How does a nanobody hold on to a surface that is oily in one place and charged right beside it? Our target, a META domain-containing protein from Bdellovibrio bacteriovorus, poses that problem. Its strands and adjoining loops mix phenylalanines and a methionine with lysines, an arginine and serines, so a binder has to cover the greasy groups without stranding the polar ones.

Here is the target: MKFAKSLLVLTVLAGAVTAQAQIESALEVPVSADKMEMTTSKLNGGSFLRFNTGGGQSFSLKCHQGFGDTKLMVFLKGSMMSTQLSSPVENMETCVQHLSGIQEQVNAGAGKVRIEIRHDHTLGVAAIR

And here is the starting nanobody: QVQLQESGGGLVQAGGSLRLSCAASGTFYRVLEMGWYRQAPGKERELVAGINSDGRTVYADSVKGRFTISRDNAKNTVYLQMNSLKPEDTAVYYCAVYVFESEDWEDIPKYWGQGTQVTVSS

This is the structural model for those sequences.
Amino acid sequence: MKFAKSLLVLTVLAGAVTAQAQIESALEVPVSADKMEMTTSKLNGGSFLRFNTGGGQSFSLKCHQGFGDTKLMVFLKGSMMSTQLSSPVENMETCVQHLSGIQEQVNAGAGKVRIEIRHDHTLGVAAIR
Amino acid sequence: QVQLQESGGGLVQAGGSLRLSCAASGTFYRVLEMGWYRQAPGKERELVAGINSDGRTVYADSVKGRFTISRDNAKNTVYLQMNSLKPEDTAVYYCAVYVFESEDWEDIPKYWGQGTQVTVSS
């Protein structure tokens, strides 16, 4: 029997051209509310939303305060490799509200987080069914 | 793991200039933000200047217009040009980097250099 049940499954989808954003590719990450943790930074109020899958595997979203900018960071940790993405966001408050929205949707039953990688190198991140 | 090699410190008369360099090397990591901090005797370490991977910069108010930070992304090296130096700029200057490699969630620099002394005589 394969180890597929214990591995984080990463799906890359080819993006479609839209009037407002070109999608180059996408990832869909399975998530569940019972494996979700949210932490808030006491230094800058940033959010860290983590999904633990066991076996050294995890998926997390972080609101990172850089020098003069704020970034949404995506970290995918697998057993043998990891993938790291980032996207600028308007400010920390917007980023925190975005992660809170994802948390709410997962608590309401969303089973996946979709990460769209756009042609302009920004990310779209949303909880989906 | 990242190692930071600082250079360019020394003794200079007030009104003079120095250029600090900090090269990051070691196991491959994505270096995001690079910055210079300083610590004068009896004081807390403070950010002097920072630069993001896309070239945006920040400066402490006390150094604006006198100091310029720049980076060479191909060499993972950050520079601090310090002009019109004052005795108040006397401190140990530390290079620091943020890296995109960790589940550490606090926005604190992960790696620090050993520091280079800058002394400005009157």

Numbering runs sequentially along each chain, with no antibody scheme. Every structure and effect we discuss comes from computed assessments of the interface, not from experiment.

At the outset, the binder's Leu32 rests on the target's Met73, its Glu33 pairs with Lys71, and its Leu47 and Tyr98 lie against Phe67. Changes always refer to the binder, and each mutant is compared with the parent, the best design so far.

## Positions 108 and 110

We begin in CDR3 with I108L and K110R, which together are predicted to strengthen binding. Ile108 only grazes the target's Leu43, whereas leucine packs on His64. Lys110 has no stable partner, but arginine lies against Phe67, a ring that can suit its flat guanidinium group. The whole pose shifts, also bringing the binder's Tyr37 and Ala96 onto Phe67, so we cannot credit either change alone. This mutant becomes the parent.

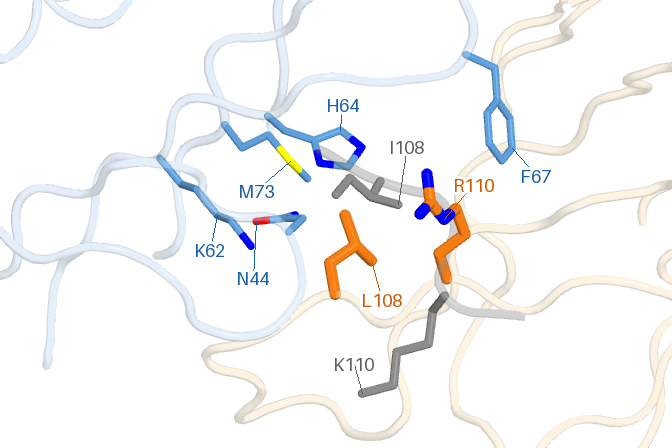
I108L and K110R near the target's His64 and Phe67, with the old binder laid onto the new pose, old side chains gray, new ones orange and target residues blue. Throughout, dashed lines are the polar contacts of just the one model drawn; the description keeps to bonds found in a majority of the models.

## Positions 56, 58 and 96

R56G and V58P in CDR2, with A96S in CDR3, leave predicted binding about where it was. Arg56 only brushes the target here, so glycine gives up little. Pro58 trades the target's Gly68 for Phe67, and Ser96 touches that ring as alanine did. Gains and losses elsewhere seem to cancel, and we keep the parent.

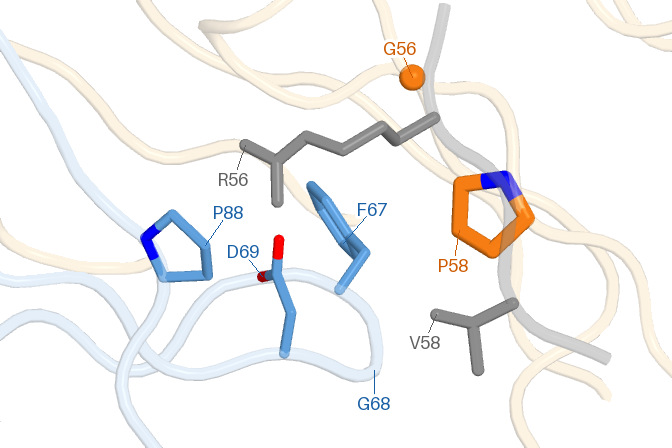
V58P and R56G beside the target's Phe67, Gly68, Asp69 and Pro88.

## Positions 32, 97 and 104

Now take L32Q in CDR1 with V97Y and D104Q in CDR3. Binding is predicted to weaken greatly, and no reliable complex emerges. Putting a polar amide where Leu32 covers the target's Met73 could be costly, as could enlarging Val97, but without a trustworthy pose these are guesses. The parent stays.

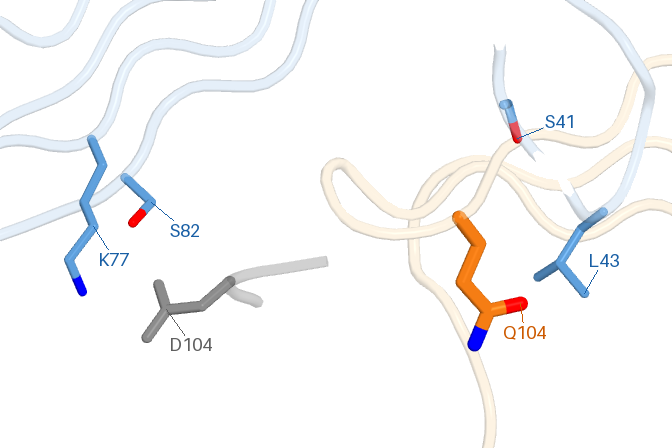
D104Q, with the mutant laid onto the parent's pose, near the target's Ser41, Leu43, Lys77 and Ser82.

## Positions 56, 105 and 109

Combining R56S in CDR2 with W105Y and P109E in CDR3 is predicted to weaken binding. Tyr105 keeps tryptophan's contact with the target's Phe75 but exchanges Lys62 for Ser82. Ser56 and Glu109 find little to hold, and the binder's Arg110 leaves Phe67. The cause could lie with any of these changes, and none is kept.

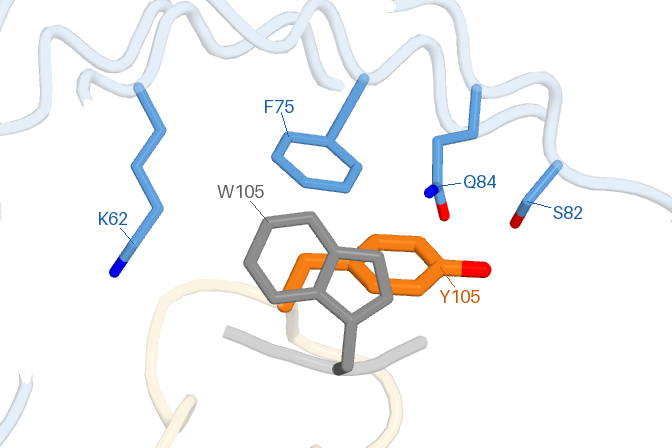
W105Y among the target's Lys62, Phe75, Ser82 and Gln84.

## Positions 52 and 106

With N52W in CDR2 and E106D in CDR3, the prediction hardly moves. Asn52 hydrogen-bonds to the target's Lys71, while the much larger tryptophan spreads across His64, Lys71, Met73 and Ser86. Asp106 preserves the salt bridge to Arg50. However, the binder's Glu33 loses its salt bridge to Lys71, which may offset the added packing. We stay with the parent.

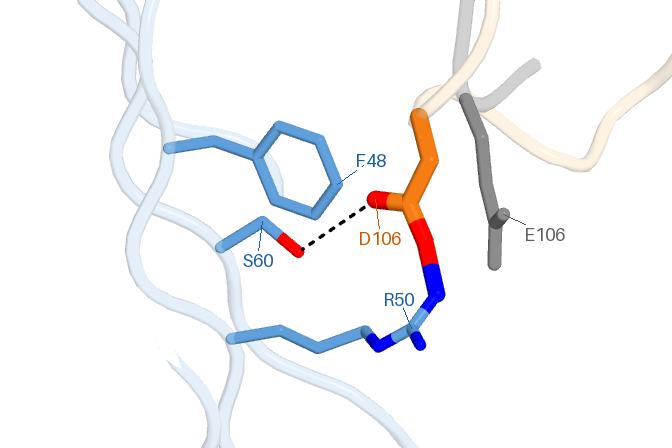
E106D beside the target's Phe48, Arg50 and Ser60.

## Positions 29 and 30

For Y29I and R30K, both in CDR1, the expected result is weaker binding. Tyr29 has little contact to lose. Arg30, though, hydrogen-bonds to the target's Gln84, which the shorter lysine scarcely reaches. The salt bridge from the binder's Glu106 to Arg50 also disappears. These lost polar contacts may explain the decline, and the pair is dropped.

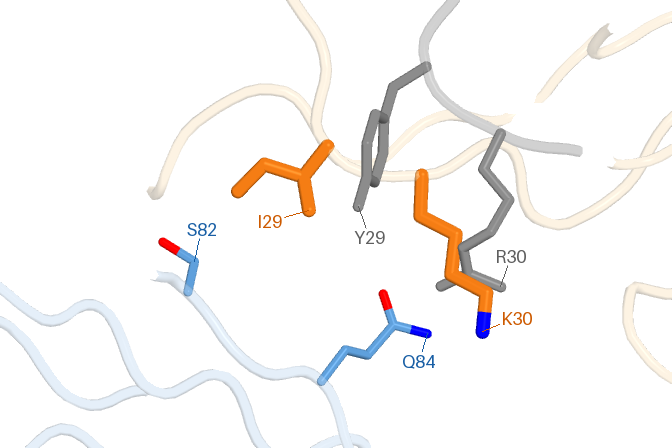
R30K and Y29I near the target's Ser82 and Gln84.

## Position 105

W105P, a single change in CDR3, is predicted to strengthen binding. Tryptophan packs on the target's Lys62 and Phe75, while proline sits against Phe48 and Phe75. Its small nonpolar ring may fit these aromatics well, and its restricted backbone may steady the loop. Here the credit belongs to one change, and it enters the parent.

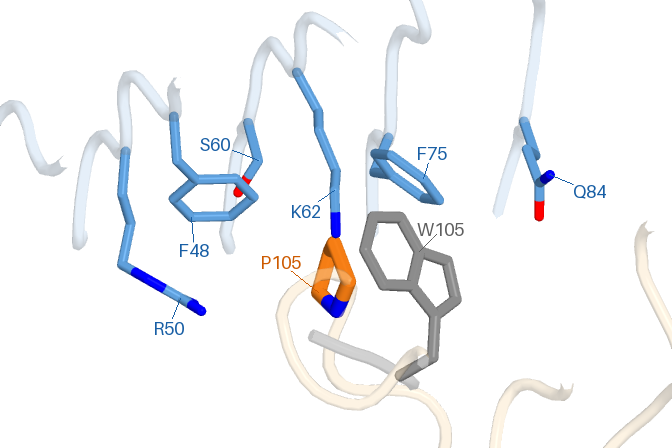
W105P among the target's Phe48, Lys62 and Phe75.

## Positions 34, 52 and 100

Next come M34L in CDR1, N52D in CDR2 and F100S in CDR3, and predicted binding strengthens. Position 34 remains marginal. Asp52 packs on the target's Lys71 in place of asparagine's hydrogen bond, bringing a complementary charge nearby. Ser100 gives up phenylalanine's packing on Phe75 and Gln84, and the binder's Leu32 takes over both, perhaps because it now has room. We cannot separate the contributions, and all three go forward.

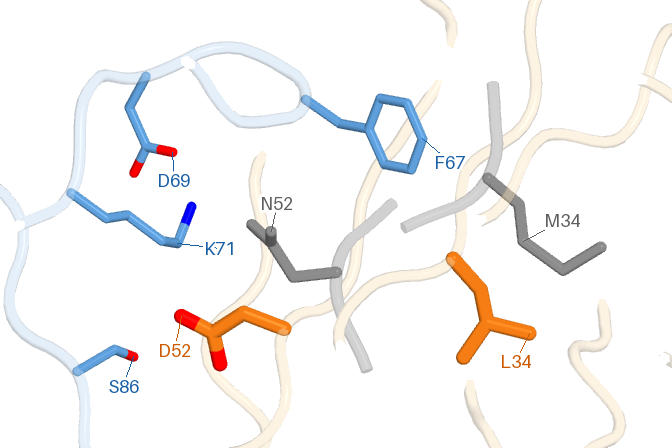
N52D and M34L near the target's Phe67, Asp69, Lys71 and Ser86.

## Positions 56, 98 and 106

R56F in CDR2, with Y98Q and E106Y in CDR3, is predicted to weaken binding sharply. Tyr98 lies along the target's His64, Gly66 and Phe67 and hydrogen-bonds to the Gln65 backbone. Glutamine loses that bond and the Gly66 contact. Phe56 still packs on Pro88 but cannot make the bond that arginine now forms with the His121 backbone. Tyr106 gains contacts, apparently without compensating, so the parent stands.

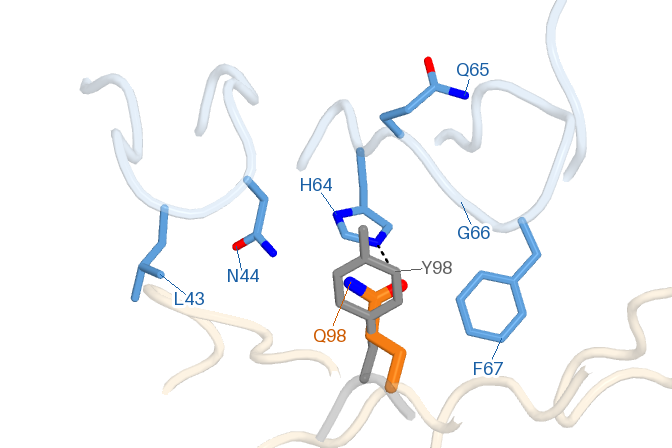
Y98Q beside the target's His64, Gln65, Gly66 and Phe67.

## Positions 32 and 56

Pair L32Y in CDR1 with R56S in CDR2, and modelled binding becomes much weaker. Tyr32 still covers the target's Met73 and Phe75, and hydrogen-bonds to Gln84. Ser56 lets go of Pro88 and His121, while the binder's neighbouring Ser53 and Asp54 lose their hydrogen bonds to Gln84 and Ser86. This edge of CDR2 seems to loosen as a unit. Neither change is kept.

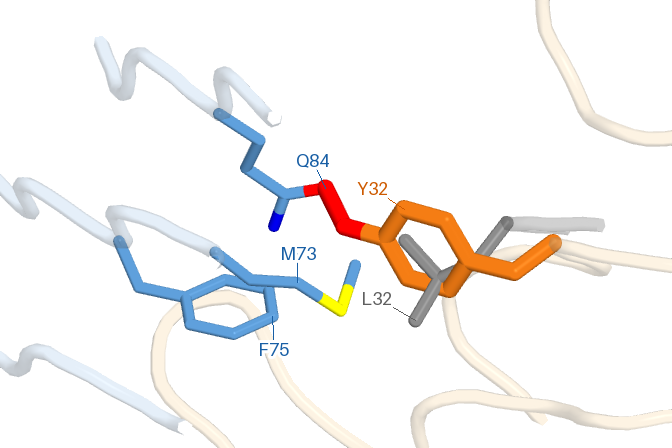
L32Y against the target's Met73, Phe75 and Gln84.

## Positions 29, 33 and 98

Y29R and E33Y in CDR1, plus Y98F in CDR3, bring a large predicted loss of binding, with no dependable pose to inspect. In the parent, Glu33 pairs with the target's Lys71 and hydrogen-bonds to His64 and the Phe67 backbone. Tyrosine removes that charge, and Phe98 lacks the hydroxyl of Tyr98. Either could matter, while Tyr29 was peripheral. We keep the parent.

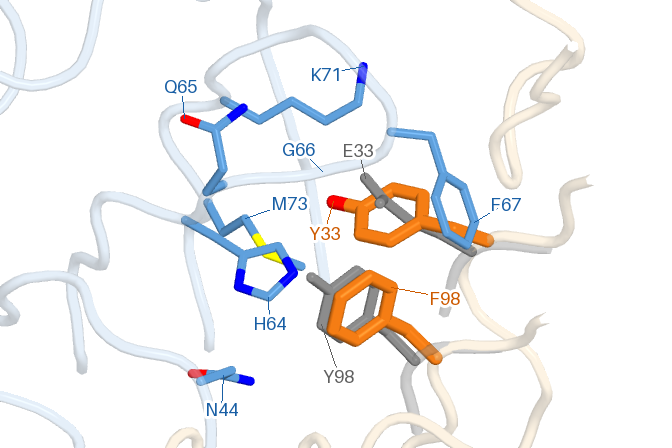
E33Y and Y98F near the target's His64, Gln65, Phe67 and Lys71.

## Position 56

R56S by itself is predicted to weaken binding. Again the target's Pro88 and His121 are released, and the binder's Ser53 and Asp54 lose their hydrogen bonds. Arginine's reach appears to secure this edge, although it was barely engaged when the earlier glycine mutant was tolerated. The loss is smaller than with L32Y included, suggesting that Tyr32 carries its own cost. Arg56 stays.

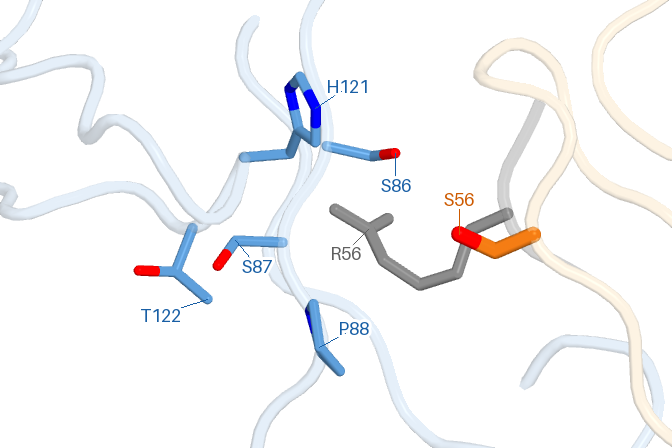
R56S near the target's Ser86, Pro88 and His121.

## Positions 33, 97 and 110

Weaker binding is the prediction for E33Q in CDR1 with V97I and R110L in CDR3. Gln33 keeps the bond to the target's Phe67 backbone and adds one to Asp69, but loses His64 and the Lys71 salt bridge. Ile97 remains marginal, and Leu110 still packs on Phe67. The missing charge at 33 is a plausible cause, though not isolated. The parent is unchanged.

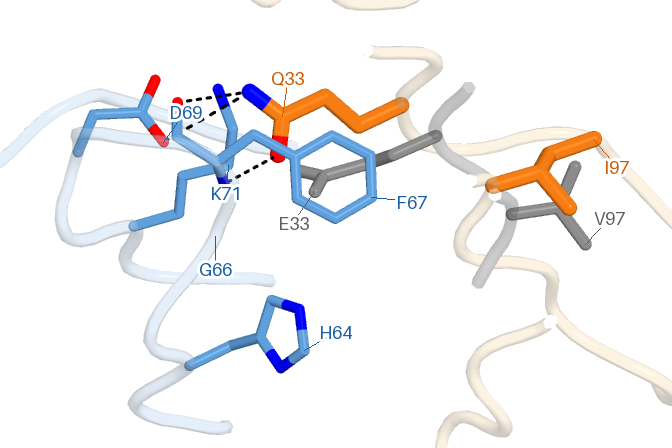
E33Q and V97I near the target's His64, Phe67, Asp69 and Lys71.

## Position 35

G35W, in CDR1, is predicted to weaken binding severely. Glycine hardly touches the target's Phe67, whereas tryptophan packs on it and Gly68. But the binder's Asp52 comes off Lys71, and its Leu32 and Ser53 leave Gln84. The bulky ring probably crowds an interface that already fits, so we retain glycine.

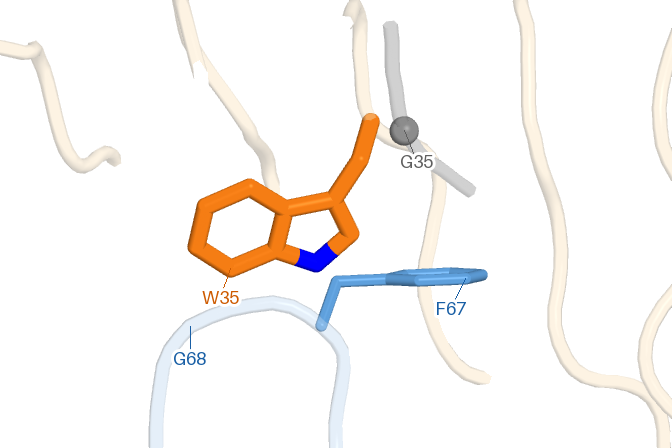
G35W beside the target's Phe67 and Gly68.

## Positions 98 and 104

Under Y98I and D104Y, both in CDR3, computed binding falls steeply. Ile98 keeps tyrosine's packing but loses the bond to the target's Gln65 backbone. Asp104 forms salt bridges with Arg50 and Lys62 and hydrogen bonds with Ser58 and Ser60. Tyrosine abandons that network to lean on Ser58 and Lys77, and the binder's Leu32 loses its packing too. Both changes are discarded.

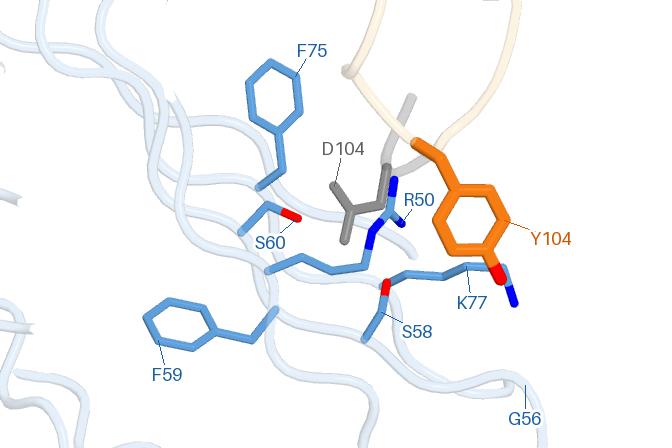
D104Y among the target's Arg50, Ser58, Ser60 and Lys77.

## Position 104

D104N alone, in CDR3, leaves predicted binding essentially unchanged. Asparagine gives up the salt bridges but hydrogen-bonds to the target's Arg50, Ser58 and Ser60. Compact shape and hydrogen bonding therefore seem to matter more here than charge. With no gain, the parent remains.

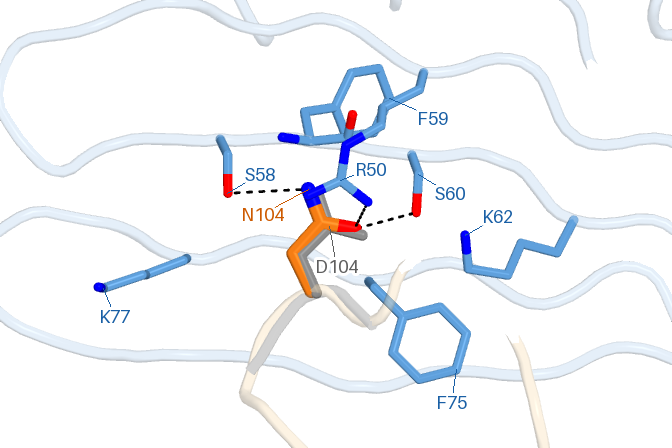
D104N among the target's Arg50, Ser58, Ser60 and Lys62.

## What the target asks for

The best design carries M34L, N52D, F100S, W105P, I108L and K110R. Its modelled interface is confident, and it is predicted to bind far more strongly than the starting nanobody.

Here is its sequence: QVQLQESGGGLVQAGGSLRLSCAASGTFYRVLELGWYRQAPGKERELVAGIDSDGRTVYADSVKGRFTISRDNAKNTVYLQMNSLKPEDTAVYYCAVYVSESEDPEDLPRYWGQGTQVTVSS

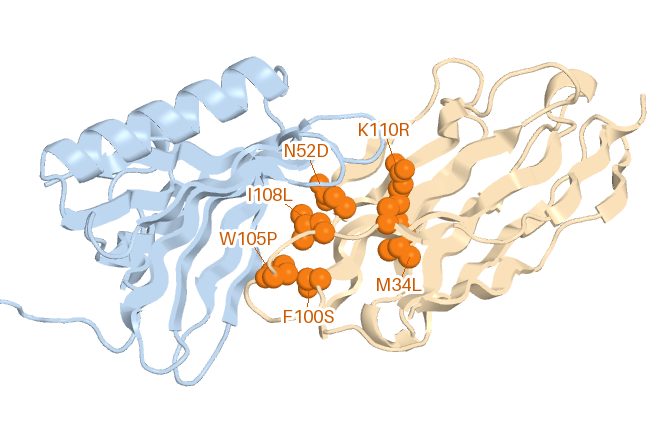
The final complex, with the target pale blue, the binder pale orange and side chains that differ from the start shown as orange spheres.

The predictions favor covering the target's Met73 and Phe75 with modest nonpolar side chains, supplied by the binder's Leu32, Pro105 and Leu108. The target's Phe67 is surrounded by the binder's Tyr37, Leu47, Ala96, Tyr98 and Arg110.

Around that packing, they favor an acid at binder position 33 facing Lys71, a tyrosine at 98 bonding to the Gln65 backbone, and an arginine at 56 reaching Pro88 and His121. Position 104 suits a small hydrogen-bonding residue, aspartate or asparagine. The preferences at 32, 33, 98, 108 and 110 are less certain, since they rest on combined changes.

Avoid shortening Arg56 once it is engaged, stripping polar partners from the target, or forcing large rings into position 35 and probably 32 and 104. In these predictions, extra bulk is a poor trade when it displaces contacts already in place.